A Nanobody Against a Streptomyces Acyl Carrier Protein

The target is an acyl carrier protein from an unclassified Streptomyces, possibly a single domain of a longer chain.

Target sequence: MTDAKEQGVLEVLAELAAAATDGEVKPAELLSRPEVPLQALGVGSLGKLRLVDAVEAYFDVLLDLDGEDDVLESLATVAAYLDGRAGGAR

Starting nanobody (VHH): EVQLVESGGGLVQTGDSLRLSCAASGSNLHIGTMAWFRQAPGKQRELVARVNYFGSTKYADFAKVRFTISRDTAKQTVYLQMSSLRPEDTAVYYCAVRTPFGDYWGQGTQVTVSS

Computed backbone of the complex, before any changes:
């Protein structure tokens, strides 16, 4: 069972990702399948770029996308990345 | 839709302290960054301090020593503790929050510091 903070982050990420598709993908669909690749759920390359901007603005952080892992692979991947960077900038 | 209610402003003397509060309410209340801005007469609105979703804070240079921002996530309320107030701190203070649907601003609360 995930803690309440992690669940709240997933809910926000689902809203941000859905908005990044101009509503073509719904938050509930994204939230129900957090480990499924975002591209498979309808969040393509443009949607992923918009999601980066939204996440950085909403959480007031800078995402490090030059690492070895695809931070934007899934909602769960983004949430795990944010959890690992909580309380500090990189 | 988010509503913001600021409180705690008023007329004080140089050297006094004030605590500003801003309570957020509404449906689907996913609030990320919460911030205080101020605007003195004839000047542009400027950031005072902000606190992000995780509690990390940033301050304008003039605020770093004398002001403290904090938030209470359960109450969705942001505070600005202002100490050692000076006449140049006289301004309307605005609460602002960032949500997935955009930014929301309060109507502002007047702080007046007499010499």
């Amino acid at each position: 069972m995930t803690d309440a903070k992690e669940q709240g982050v997933l809910e926000v990420l689902a809203e941000l990702a859905a908005a990044a598709t101009d509503g073509e993908v719904k938050p509930a669909e994204l939230l129900s399948r957090p480990e499924v690749p975002l591209q498979a759920l309808g969040v393509g390359s443009l949607g992923k770029l918009r999601l980066v901007d939204a996440v950085e603005a909403y959480f007031d952080v800078l995402l490090d996308l030059d690492g070895e892992d695809d931070v934007l692979e899934s909602l769960a991947t983004v949430a795990a990345y944010l959890d690992g960077r909580a309380g500090g900038a990189r | 839709e988010v509503q913001l209610v600021e409180s705690g402003g008023g007329l004080v003397q140089t050297g006094d302290s004030l605590r500003l509060s801003c309570a957020a309410s509404g449906s689907n209340l996913h609030i990320g960054t919460m911030a205080w801005f101020r605007q003195a007469p004839g000047k542009q609105r400027e950031l005072v301090a902000r606190v992000n979703y995780f509690g990390s804070t940033k301050y304008a240079d003039f605020a770093k020593v004398r002001f403290t921002i904090s938030r209470d996530t359960a109450k969705q309320t942001v505070y600005l503790q202002m100490s050692s107030l000076r006449p140049e701190d006289t301004a309307v203070y605005y609460c602002a929050v960032r949500t997935p649907f955009g930014d929301y601003w309060g109507q502002g609360t007047q702080v007046t510091v007499s010499s």

The site combines helical target residues, including Val9, Glu11, Val12, Glu15, Leu16, Ala57, Tyr58, Phe59 and Leu82, with the loop residues Asp60, Val61 and Ala86. Numbering runs sequentially along each chain and follows no antibody scheme. Every structure and binding outcome here comes from a prediction model, not from measurement.

At the start, binder Tyr53 and Phe54 in CDR2 cover a hydrophobic patch around target Phe59, while binder Arg50 forms a salt bridge with target Asp60. CDR1 and CDR3 gather around target Tyr58. Each round mutates the parent sequence, meaning the best design so far, and is compared with it.

Round 1. What does Phe101Ser do in CDR3? Result: It is predicted to impair binding. Binder Phe101 only grazes target Glu15, yet with serine no reliable complex emerges. So little contact does not explain the loss, though the ring may support the loop's shape.

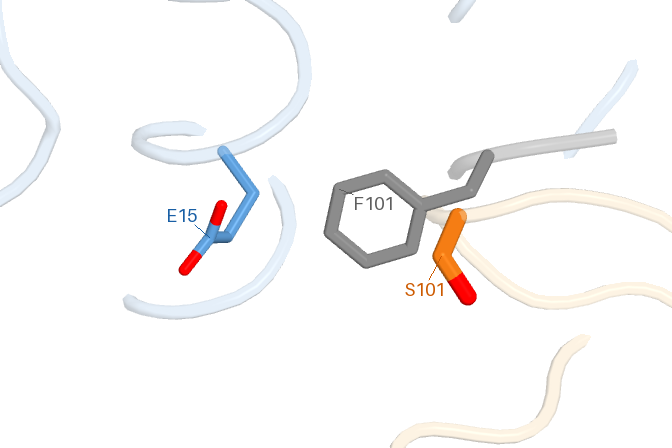
Phe101Ser near target Glu15, with the old side chain gray, the new one orange and target residues blue. Dashes in these pictures mark polar contacts in a single prediction; the text goes by what most predictions agree on, which may be fewer bonds.

Round 2. How does Gly32Leu in CDR1 fare? Result: The variant ranks worse. Binder Gly32 lies at the edge of target Tyr58, and the leucine version cannot be placed with confidence. There may be no room for a side chain, or the loop may need glycine's backbone freedom.

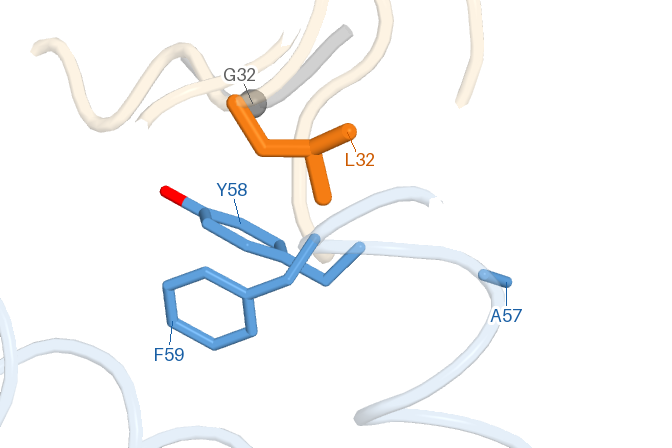
Gly32Leu beside target Ala57, Tyr58 and Phe59.

Round 3. What follows from Arg98Phe in CDR3? Result: Weaker binding is predicted. Binder Arg98 rests against target Ala57 and Tyr58 and hydrogen-bonds to the Ala57 backbone. Phenylalanine leaves the binding mode uncertain, perhaps because a rigid ring lacks arginine's reach and polar tip.

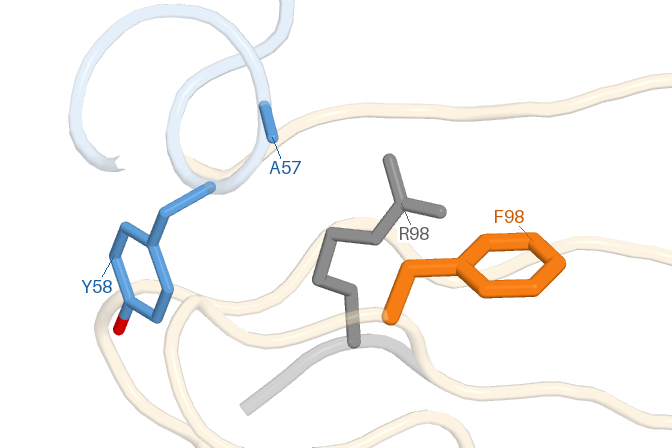
Arg98Phe superimposed on the parent's pose, with target Ala57 and Tyr58.

Round 4. What happens with Gly32Phe/Asn52Met, spanning CDR1 and CDR2? Result: The pair is computed to be unfavorable. Binder Asn52 hydrogen-bonds to the backbone of target Phe59 and leans on Asp60. Methionine lacks its amide, and phenylalanine adds bulk where Gly32 skims target Tyr58. No dependable pose results, and either mutation could be responsible.

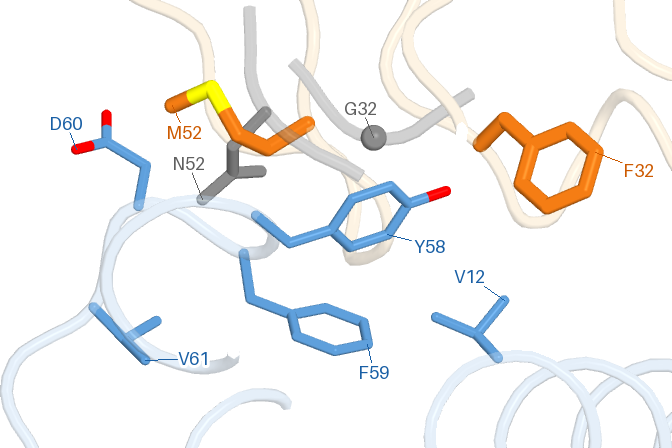
Gly32Phe/Asn52Met with target Val12, Tyr58, Phe59, Asp60 and Val61.

Round 5. How does Arg98Ser/Thr99Ala in CDR3 compare? Result: It is predicted to be deleterious, and the model settles on no clear complex. Serine is probably too short to reproduce the contacts of binder Arg98 with target Ala57 and Tyr58. Binder Thr99 hardly meets Tyr58, but its share of the loss cannot be separated.

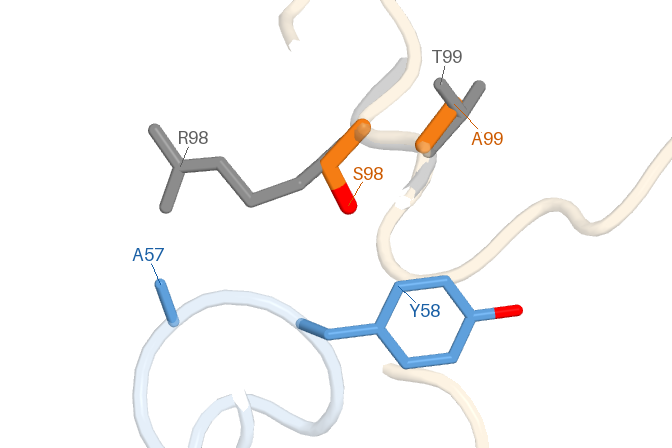
Arg98Ser/Thr99Ala near target Ala57 and Tyr58.

Round 6. What is the effect of Asn52His in CDR2? Result: This variant is predicted to bind more weakly, and its placement is uncertain. Histidine can form hydrogen bonds, but its ring may fit poorly where the binder's compact asparagine meets target Asp60 and the Phe59 backbone.

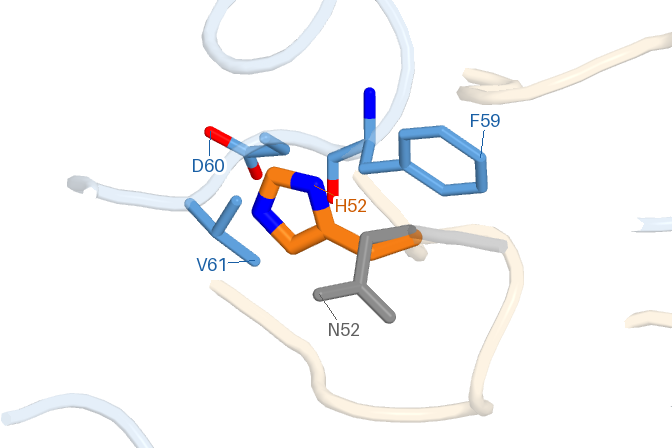
Asn52His overlaid on the parent's pose, with target Phe59, Asp60 and Val61.

Round 7. Where does His30Arg/Ile31Arg in CDR1 rank? Result: It ranks worse. In the parent, binder His30 lies against target Val12 and makes a backbone hydrogen bond to Tyr58, which binder Ile31 just brushes. The variant has no trustworthy pose. Adjacent positive charges may unsettle the loop, but this round cannot tell the mutations apart.

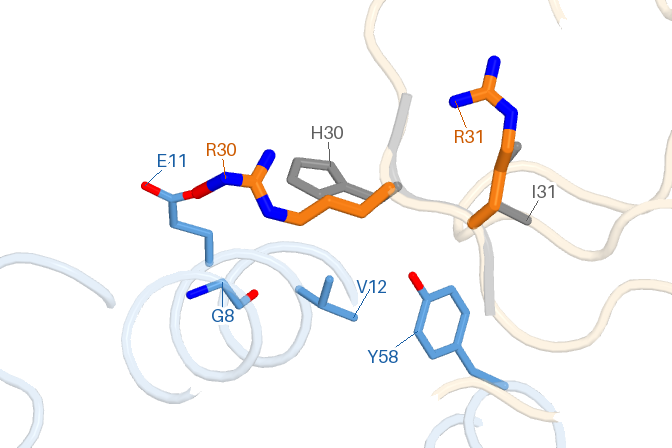
His30Arg/Ile31Arg with target Gly8, Glu11, Val12 and Tyr58.

Round 8. What does Phe101Ala do in CDR3? Result: Binding is predicted to be impaired. As with serine, replacing the binder's light touch on target Glu15 leaves no convincing complex. Since polar and nonpolar small residues both fare poorly, the ring's bulk probably matters, perhaps within the nanobody itself.

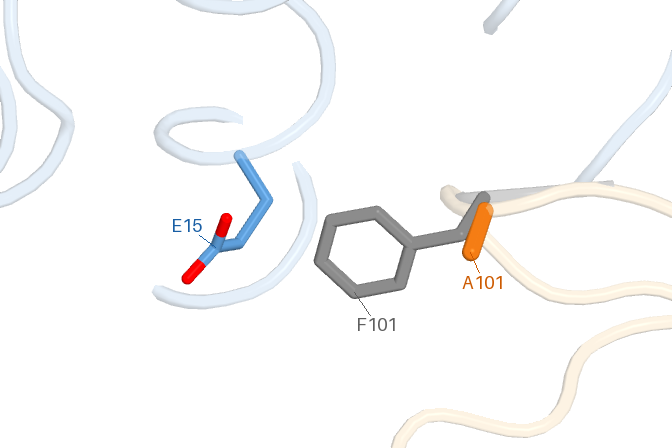
Phe101Ala placed on the parent's pose, near target Glu15.

Round 9. How does Pro100Leu in CDR3 fare? Result: It is predicted to improve binding. Binder Pro100 sits against target Leu16 and Tyr58, and leucine keeps those contacts while also reaching Glu15. Its longer nonpolar side chain plausibly covers more of the helix surface. Pro100Leu joins the parent sequence.

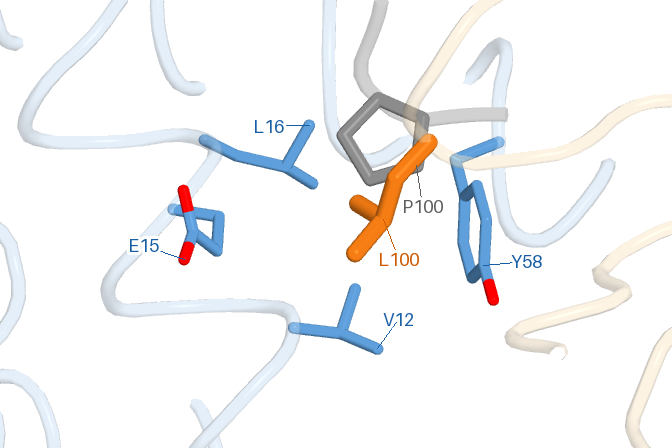
Pro100Leu with target Val12, Glu15, Leu16 and Tyr58.

Round 10. What comes of His30Arg/Thr99Gly, spanning CDR1 and CDR3? Result: The pair is predicted to be beneficial. Binder residue 30 trades its contacts with target Val12 and Tyr58 for a salt bridge to Glu11, while Gly99, like threonine, scarcely touches Tyr58. Binder Thr33 gains a backbone-to-backbone hydrogen bond with target Tyr58 and contact with Asp60. Charge pairing is a plausible cause, although neither mutation is tested alone. Both are carried forward, and the contrast with round 7 suggests that Ile31Arg may have been the liability there.

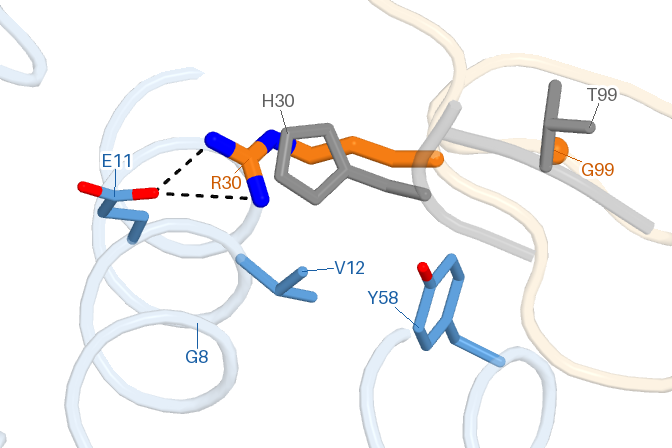
His30Arg/Thr99Gly with target Gly8, Glu11, Val12 and Tyr58.

Round 11. What is the effect of Thr33Trp in CDR1? Result: The variant is predicted to bind far more tightly. Tryptophan keeps the backbone pairing with target Tyr58 and the contact with Asp60, but its side chain hydrogen-bonds to the backbone of Ala57, whereas threonine's reached that of Tyr58. Binder Asn52 shifts its hydrogen bond from the target Phe59 backbone to the Asp60 backbone. Binder Tyr53 now pairs backbones with target Phe59, and binder Phe54 reaches Val61. The indole, a broad ring with a hydrogen-bond donor, appears to seat both loops more snugly. Trp33 is kept.

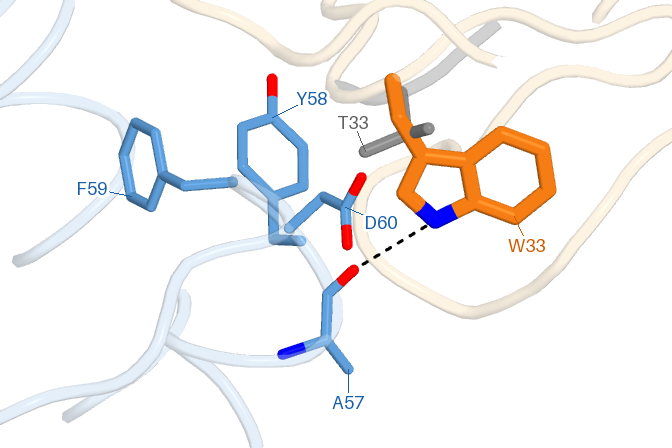
Thr33Trp with target Ala57, Tyr58, Phe59 and Asp60.

Round 12. How does Arg98Ile in CDR3 compare? Result: It is computed to be unfavorable. In this parent, binder Arg98 simply lies against target Ala57 and Tyr58, and isoleucine does too. However, binder Tyr53 loses its backbone bond with target Phe59. The local contacts do not explain this, but arginine's length or charge may help position the binder.

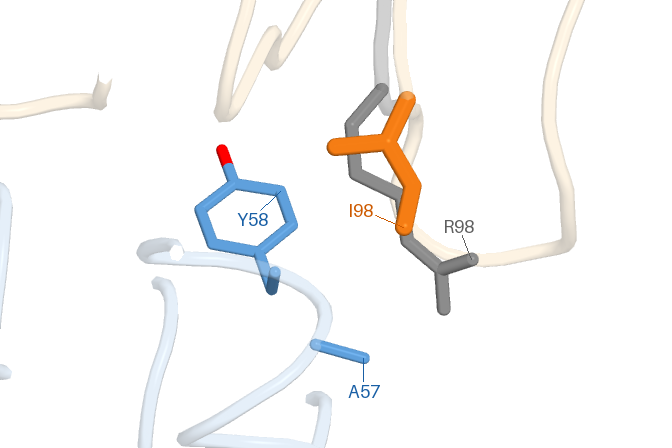
Arg98Ile beside target Ala57 and Tyr58.

Round 13. What happens with Asn52Gln in CDR2? Result: The mutation is predicted to be deleterious. Glutamine retains the packing and backbone hydrogen bond with target Asp60, and even bonds to its side chain. Yet binder Arg50 stops packing on Asp60, Tyr53 loses its backbone bond with target Phe59, and Phe54 exchanges target Val61 for Val9. The extra length seems to displace the neighbors, consistent with the other larger residues tried here.

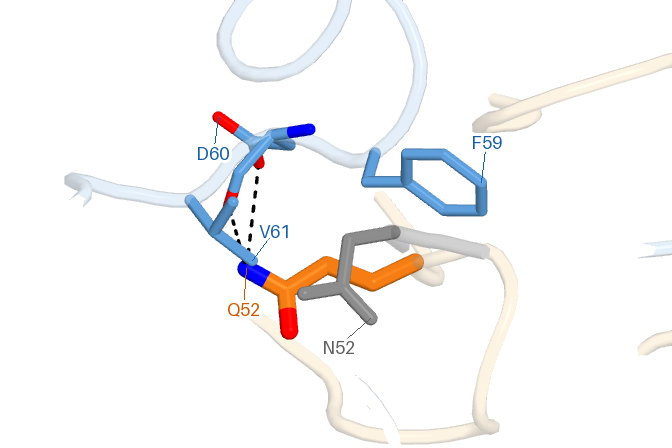
Asn52Gln with target Phe59, Asp60 and Val61.

Round 14. Where does Trp33Ile in CDR1 rank? Result: It ranks worse. Isoleucine still meets target Asp60 but forfeits the hydrogen bonds to the Ala57 and Tyr58 backbones. Binder Tyr53 loses its contact with target Tyr58 and its backbone bond with Phe59. Binder Arg98 swaps packing on target Ala57 for a hydrogen bond to its backbone, and Asn52 regains its bond to the Phe59 backbone, but these evidently do not compensate.

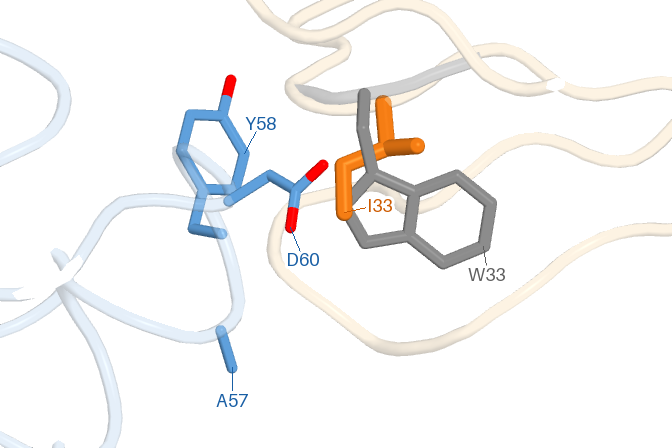
Trp33Ile with target Ala57, Tyr58 and Asp60.

Round 15. What follows from Trp33Val in CDR1? Result: Weaker binding is predicted. Valine keeps only the contact with target Asp60. Binder Asn52 again bonds to the target Phe59 backbone, while Tyr53 loses its pairing there. Threonine, isoleucine and valine all trail tryptophan, suggesting that a compact branched side chain cannot replace the indole.

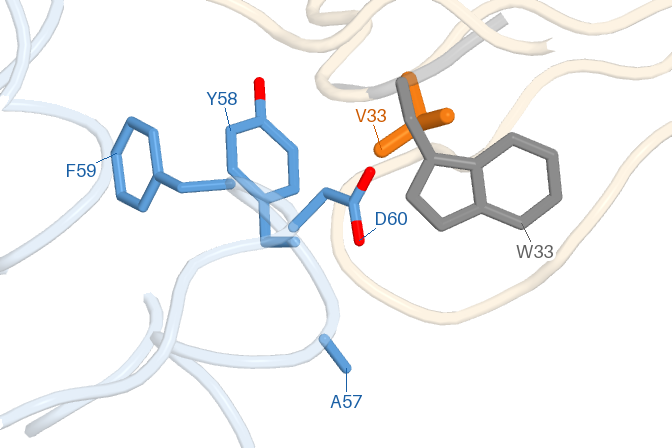
Trp33Val with target Ala57, Tyr58, Phe59 and Asp60.

Round 16. How does Gly32Leu fare in the current parent sequence? Result: It is predicted to impair binding severely. Binder Gly32 still has only marginal contact with target Tyr58, and leucine again yields no credible complex. A need for space or backbone freedom would fit every substitution tried here.

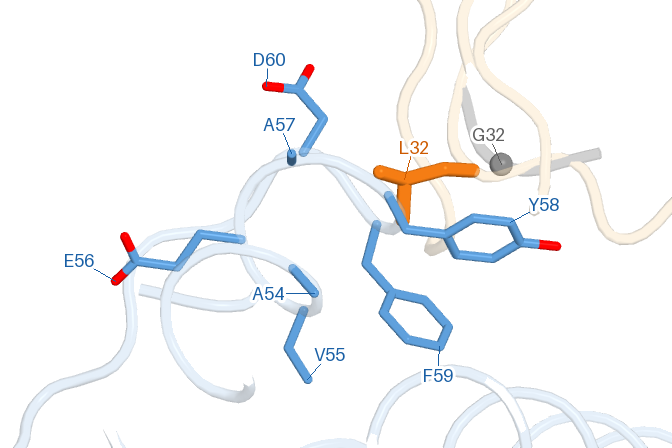
Gly32Leu superimposed on the parent's pose, with target residues Ala54 through Asp60.

The best design is that of round 11, carrying His30Arg/Thr33Trp/Thr99Gly/Pro100Leu. It ranks far better than the start, and its interface is predicted with confidence.

Final sequence: EVQLVESGGGLVQTGDSLRLSCAASGSNLRIGWMAWFRQAPGKQRELVARVNYFGSTKYADFAKVRFTISRDTAKQTVYLQMSSLRPEDTAVYYCAVRGLFGDYWGQGTQVTVSS

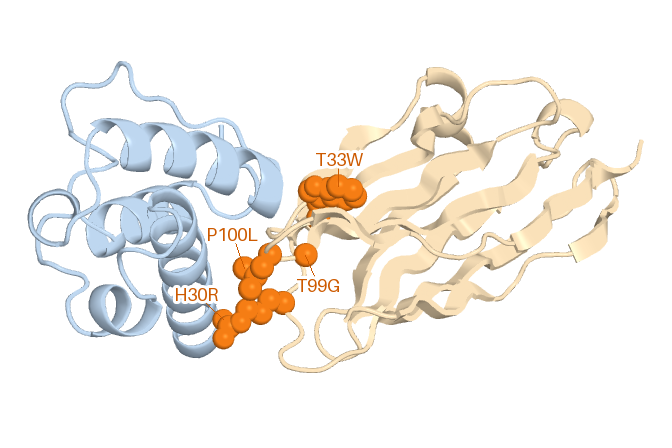
The whole final complex, with the target pale blue, the binder pale orange and side chains that differ from the start as orange spheres.

The predictions favor a binder that grips the target's Ala57 to Asp60 stretch through backbone hydrogen bonds. That calls for tryptophan at binder position 33 and a compact asparagine at 52, with Ile31 and Tyr53 contributing their own backbones. Around this core, the aromatic binder residues Tyr53 and Phe54 cover target Val9, Tyr58, Phe59, Val61, Leu82 and Ala86. Binder Arg98 lies along target Ala57 and Tyr58, and a nonpolar leucine at 100 meets Glu15 and Tyr58. Binder Arg30 and Arg50 pair with the acidic target residues Glu11 and Asp60, though Arg30 is favored only alongside Gly99 and Arg50 is never varied.

The predictions disfavor bulk at binder position 32, compact branched residues at 33, larger residues at 52, the tested replacements for Arg98, small residues at 101, and arginines at both 30 and 31. Gly32 and Phe101 suggest that a residue can matter even when it hardly contacts the target.